The target is a DUF86 domain-containing protein from an unclassified Methylocystis.

Target sequence: MKSDRFYLEHIADSIRAIESYVAGGRDVFLRERIIQDAVIRNFEIIGEAAGKLSPELKATAPAPWTKIVAFRNRLIHAYWGVDLFLVWDVISKDLRPLGEEVERLLAKRGE

Starting nanobody, numbered sequentially along the chain: DVQLVESGGGLVQPGGSLRLSCAASESIDDFDSMAWYRQGPGEQRELVAVIRGLLADKYADSVKGRFTISRDNAKNMVYLLMSNLRPEDTAVYYCNRWGSEPWGQGTQVTVSS

Every structure and binding effect described here was computed, not measured.

The first step made D32Y+A56P, a variant predicted to bind more strongly than the starting design. In CDR1, D32 had sat near a like charge, the target's D89. Tyrosine removed that presumed repulsion, lay against the target's F85, L86 and D89, and hydrogen-bonded to the L86 backbone. The binder's S33 also gained a backbone hydrogen bond with D89, while P56 in CDR2 only grazed the target. Both mutations were kept.

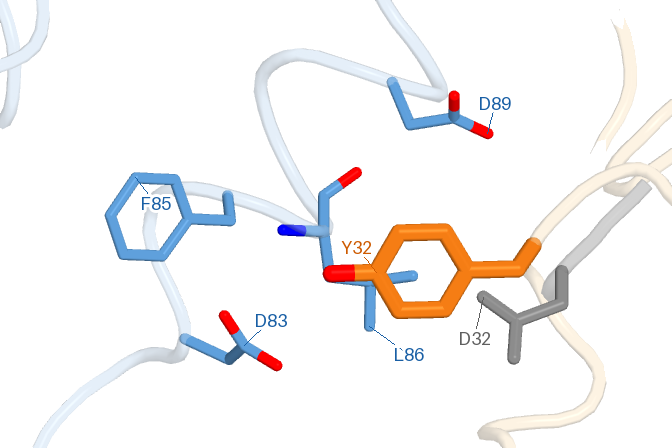
D32Y beside the target's F85, L86 and D89, with the old side chain gray, the new one orange and target residues blue. Only one of the repeated predictions is pictured each time, with dashes for its possible hydrogen bonds; the text goes by what most predictions agree on, which may be fewer bonds.

When introduced into the best design so far, Y32L+L55M greatly impaired predicted binding. L32 touched the target's F71 and L86 but lacked tyrosine's hydrogen bond, while M55 stayed against the target's P97 and L98. The binder's D29 also lost its salt bridge to the target's R74, suggesting that CDR1 had shifted.

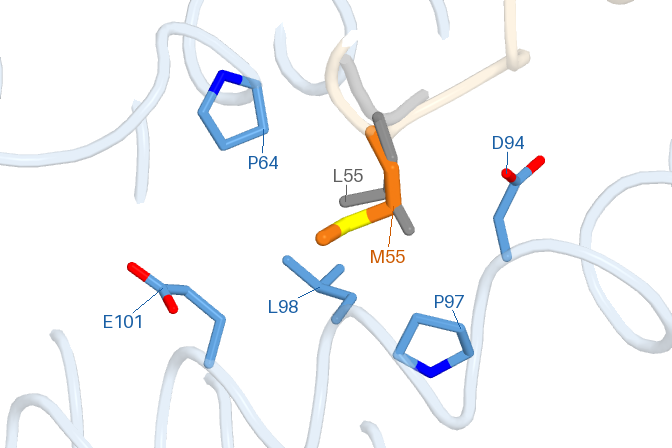
L55M with the target's D94, P97 and L98.

D30G+P56Y appeared unfavorable to binding in the model. CDR1 position 30 had no stable contact before or after. Y56 lay along the target's P62–P64 loop and hydrogen-bonded to its backbone, and the binder's R52 gained a salt bridge to the target's D94. These added contacts did not explain the decline.

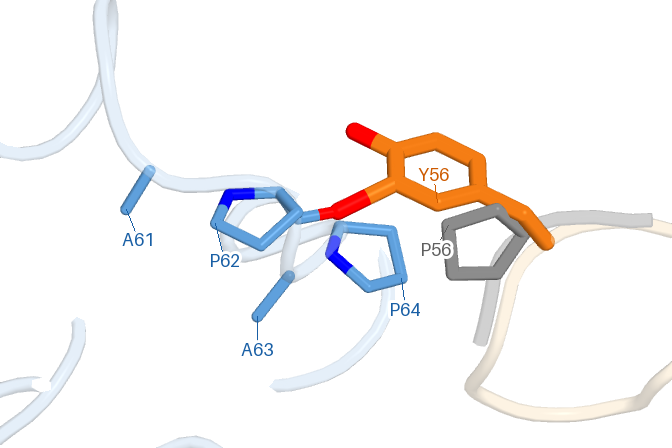
P56Y beside the target's P62, A63 and P64.

The Y32D+G99D variant was expected to bind more weakly than the best design so far. Restoring aspartate gave up tyrosine's packing and hydrogen bond and returned a negative charge to the vicinity of the target's D89. That was the likelier cause, since position 99 in CDR3 made no lasting contact with either side chain.

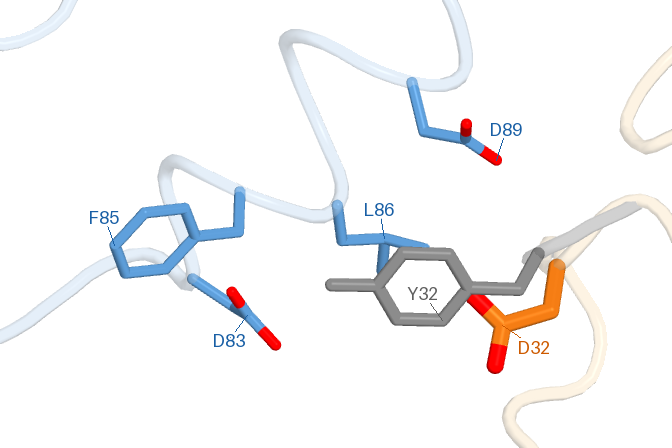
Y32D with the target's F85, L86 and D89.

Introducing D29Q+Y32R severely impaired predicted binding, and the nanobody could no longer be placed reliably. Glutamine could not reproduce D29's salt bridge to the target's R74. Arginine might have complemented the target's D89, but it replaced a ring that had fitted against F85 and L86.

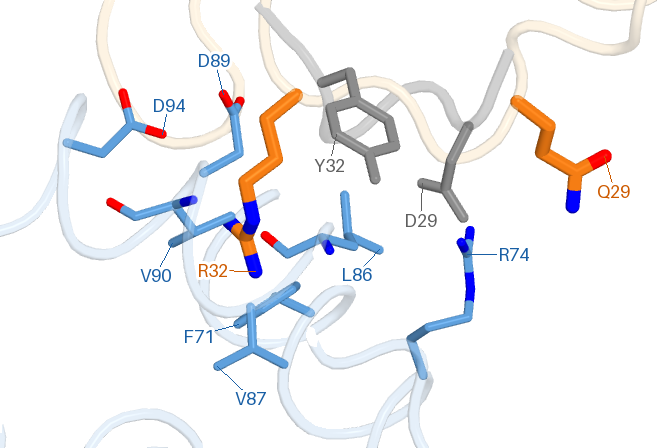
D29Q+Y32R overlaid on the earlier pose, near the target's R74, L86 and D89.

D29Y+S33T seemed highly unfavorable to computed binding and left the pose uncertain. The charge pairing with the target's R74 was again removed. Threonine also added a branch at CDR1 position 33, where serine had made a backbone hydrogen bond with the target's D89, so either mutation could have been responsible.

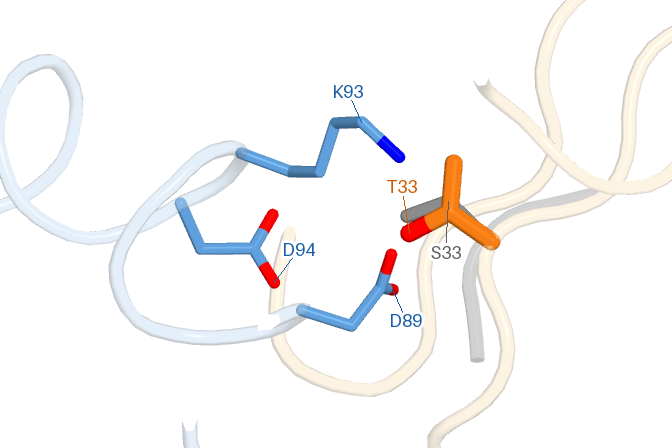
S33T overlaid on the earlier pose, near the target's D89 and K93.

The F31M+Y32L variant was predicted to bind far more weakly. In CDR1, F31 had nestled among the target's A70, F71, R74 and L86, whereas methionine found no persistent contact. A flexible chain probably filled this patch less well than a flat ring. As in the earlier L32 variant, however, tyrosine's hydrogen bond and the binder's D29 salt bridge were also lost.

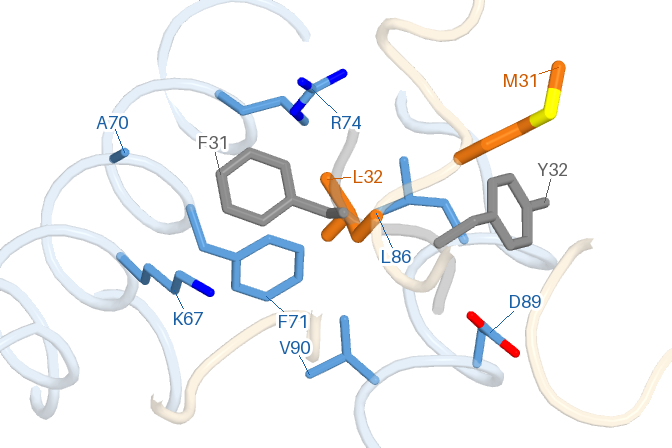
F31M+Y32L among the target's A70, F71, R74 and L86.

Placed in CDR2, R52L+G53R sharply impaired modelled binding, with no dependable pose. R52 had made a backbone hydrogen bond with the target's K67, and G53 had just brushed K67 and D94. A long arginine may not have fitted the space left by glycine.

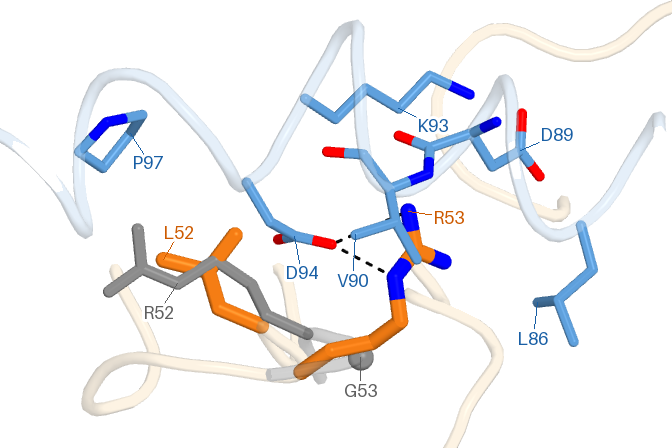
R52L+G53R near the target's V90, K93 and D94.

L54D+W98Q looked very unfavorable to predicted binding, and the model settled on no clear arrangement. L54 in CDR2 had rested against the target's K67, F71, V90 and D94, so aspartate put a charge beside hydrophobic side chains and another acid. In CDR3, glutamine removed the broad ring that had leaned on the target's K93.

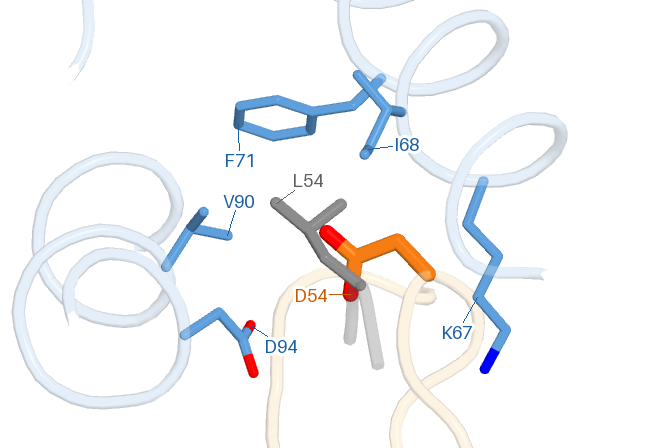
L54D overlaid on the earlier pose, near the target's F71, V90 and D94.

The R52K+G53N variant was expected to bind much more weakly and had no trustworthy pose. Lysine preserved the positive charge, so charge alone did not rescue this pair. Arginine's shape may have mattered, or asparagine may have crowded the turn near the target's K67 and D94.

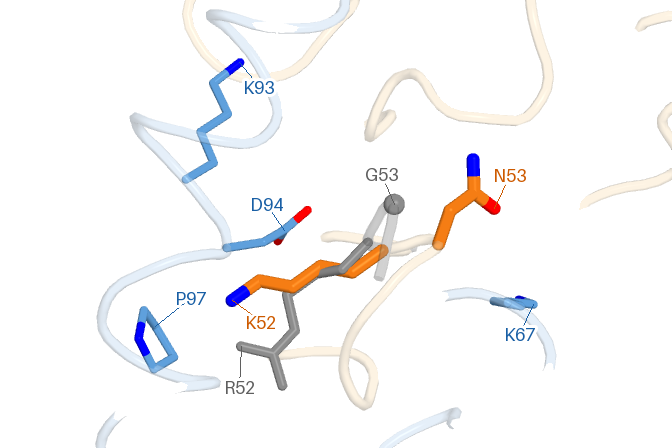
R52K+G53N near the target's K67 and D94.

When introduced together, S33Y+W98L greatly impaired computed binding and left the placement unresolved. A large ring replaced the small serine beside the target's D89, while leucine offered the target's K93 less surface than tryptophan had. Crowding and lost packing were both plausible.

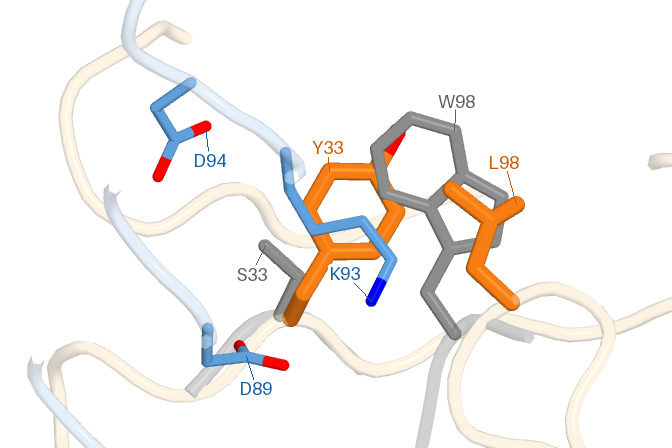
S33Y+W98L with the target's D89, K93 and D94.

D30Y+Y32I appeared unfavorable to predicted binding. Y30 only skimmed the target's K67 and R74. I32 still touched the target's L86 and D89 but lost the F85 contact and the hydrogen bond to L86, suggesting that hydrophobic bulk alone was not enough here.

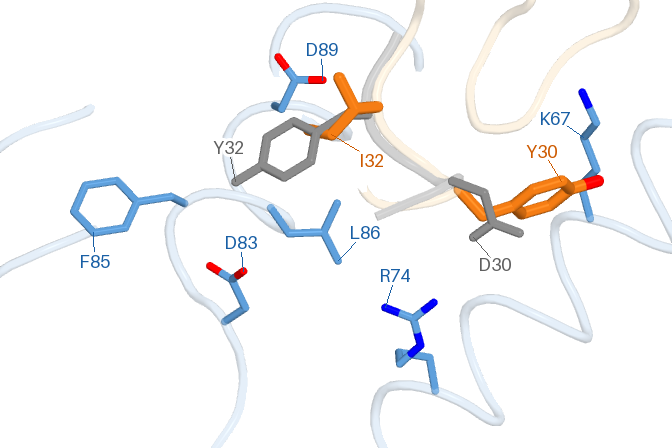
D30Y+Y32I near the target's K67, R74, L86 and D89.

The R52N+L54N variant was predicted to bind far more weakly, without a credible pose. Asparagine at 54 was neutral but still presented a polar group to the target's F71 and V90, probably a poor match. The simultaneous loss of the binder's R52 prevented a firm assignment.

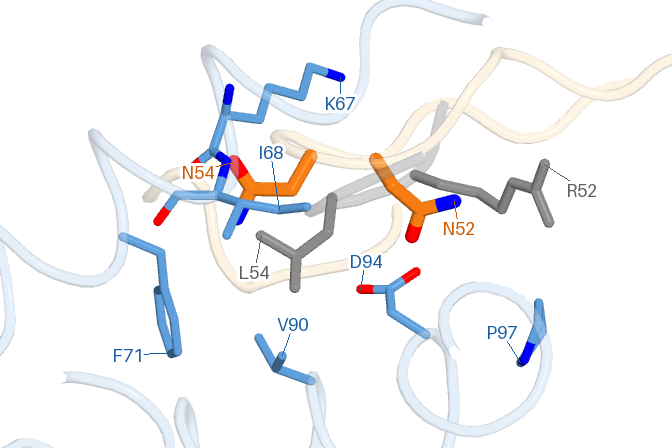
R52N+L54N overlaid on the earlier pose, near the target's K67, F71 and V90.

Introducing G53A+S100G improved modelled binding. Where glycine had only grazed the target, A53 made a backbone hydrogen bond with its D94, perhaps because a methyl group steadied the turn without crowding it. The binder's L54 traded the target's K67 for I68, though Y32 lost its F85 contact and S33 its hydrogen bond. Position 100 in CDR3 had no stable contact either way. Both mutations were carried forward.

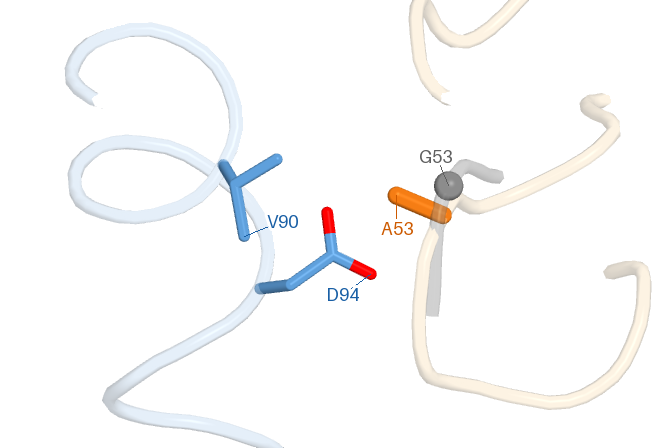
G53A with the target's V90 and D94.

L54I+E101G seemed unfavorable to computed binding. Isoleucine kept leucine's contacts with the target's I68, F71, V90 and D94, and the binder's position 101 in CDR3 made no firm contact before or after. Only the touch between the binder's D29 and the target's L86 disappeared, so the contacts explained little.

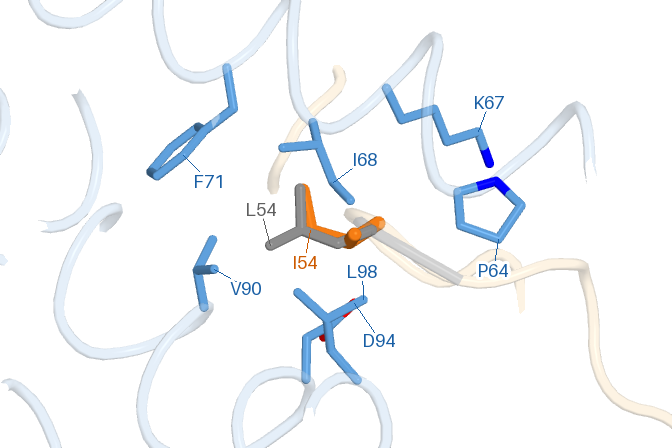
L54I among the target's I68, F71, V90 and D94.

The Y32H+L55M variant was expected to bind about as well as the best design so far. H32 kept contact with the target's L86 but lost the hydrogen bond and the D89 contact, and M55 touched the target's P97 and L98 but not D94. New contacts from the binder's D30, F31 and A53 to the target's K67 may have compensated. The variant was not adopted.

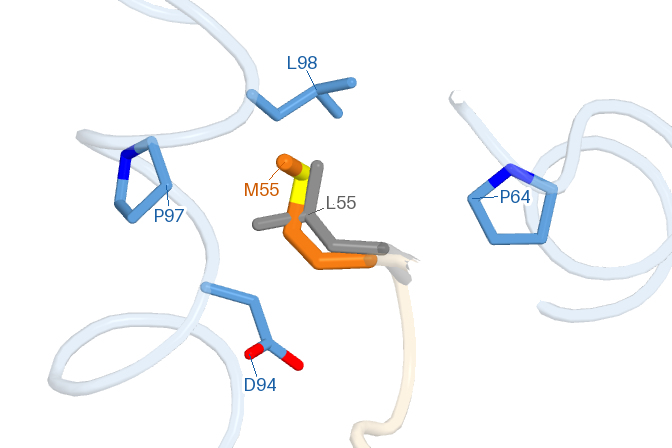
L55M near the target's P64, D94, P97 and L98.

When introduced into this binder, D30E+L55M improved predicted binding. D30 had hardly reached the target's R74, whereas glutamate, one methylene longer, formed a salt bridge with it. M55 retained leucine's contacts with the target's D94, P97 and L98, and the binder's F31 and A53 again engaged the target's K67. The salt bridge was a plausible cause, though neither mutation was tested alone. Both were kept.

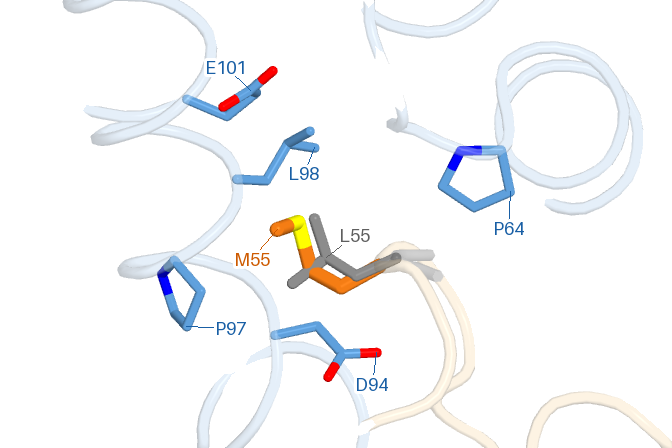
L55M against the target's D94, P97 and L98.

L54Q+P56Q appeared strongly unfavorable to modelled binding, and no reliable pose emerged. Another polar side chain faced the target's I68, F71 and V90. Glutamine at 56 also replaced a proline that had rested against the target's P62 and A63 and may have stiffened CDR2.

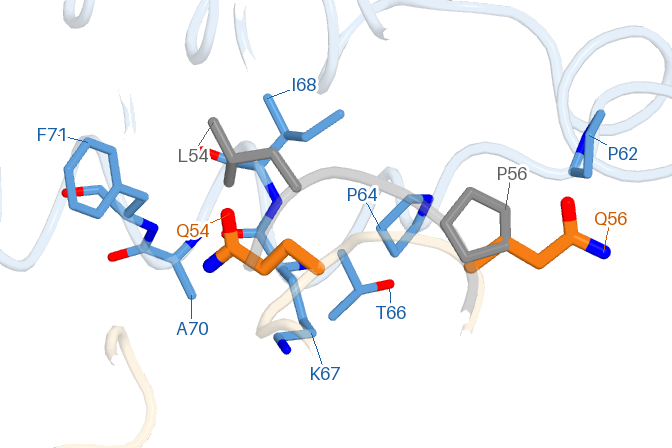
L54Q+P56Q overlaid on the earlier pose, near the target's P62, I68 and F71.

The best design overall carried D30E+D32Y+G53A+L55M+A56P+S100G. It was predicted to bind far better than the starting nanobody, with a confidently modelled interface.

Final sequence: DVQLVESGGGLVQPGGSLRLSCAASESIDEFYSMAWYRQGPGEQRELVAVIRALMPDKYADSVKGRFTISRDNAKNMVYLLMSNLRPEDTAVYYCNRWGGEPWGQGTQVTVSS

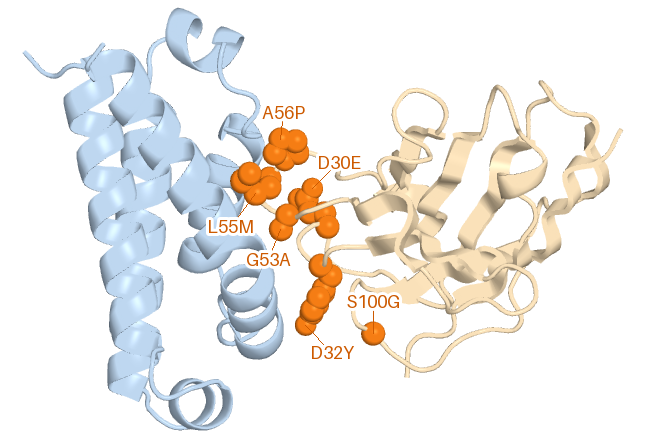
The final complex, with the target pale blue, the binder pale orange and side chains that differ from the start as orange spheres.

For this target, the predictions favored an interface carried mainly by CDR1 and CDR2. In CDR1, they favored acids at 29 and 30 to pair with the target's R74, with glutamate providing the reach at 30. They also favored phenylalanine at 31 against the target's A70, F71 and L86, and tyrosine at 32 to cover L86 and hydrogen-bond to its backbone. Histidine at 32 broke even alongside L55M.

In CDR2, the preferred pattern was arginine at 52, a small alanine at 53 and leucine at 54 against the target's I68, F71 and V90. Methionine or leucine at 55 covered the target's P97 and L98, and proline at 56 met its P62 loop. CDR3 contributed tryptophan at 98 against the target's K93.

The predictions disfavored an acid or an aliphatic side chain at binder position 32, larger residues at 33, anything bulky at 53, polar residues at 54, and replacing D29, F31, R52 or W98. Because every mutation came with a partner, these preferences remained inferences from pairs.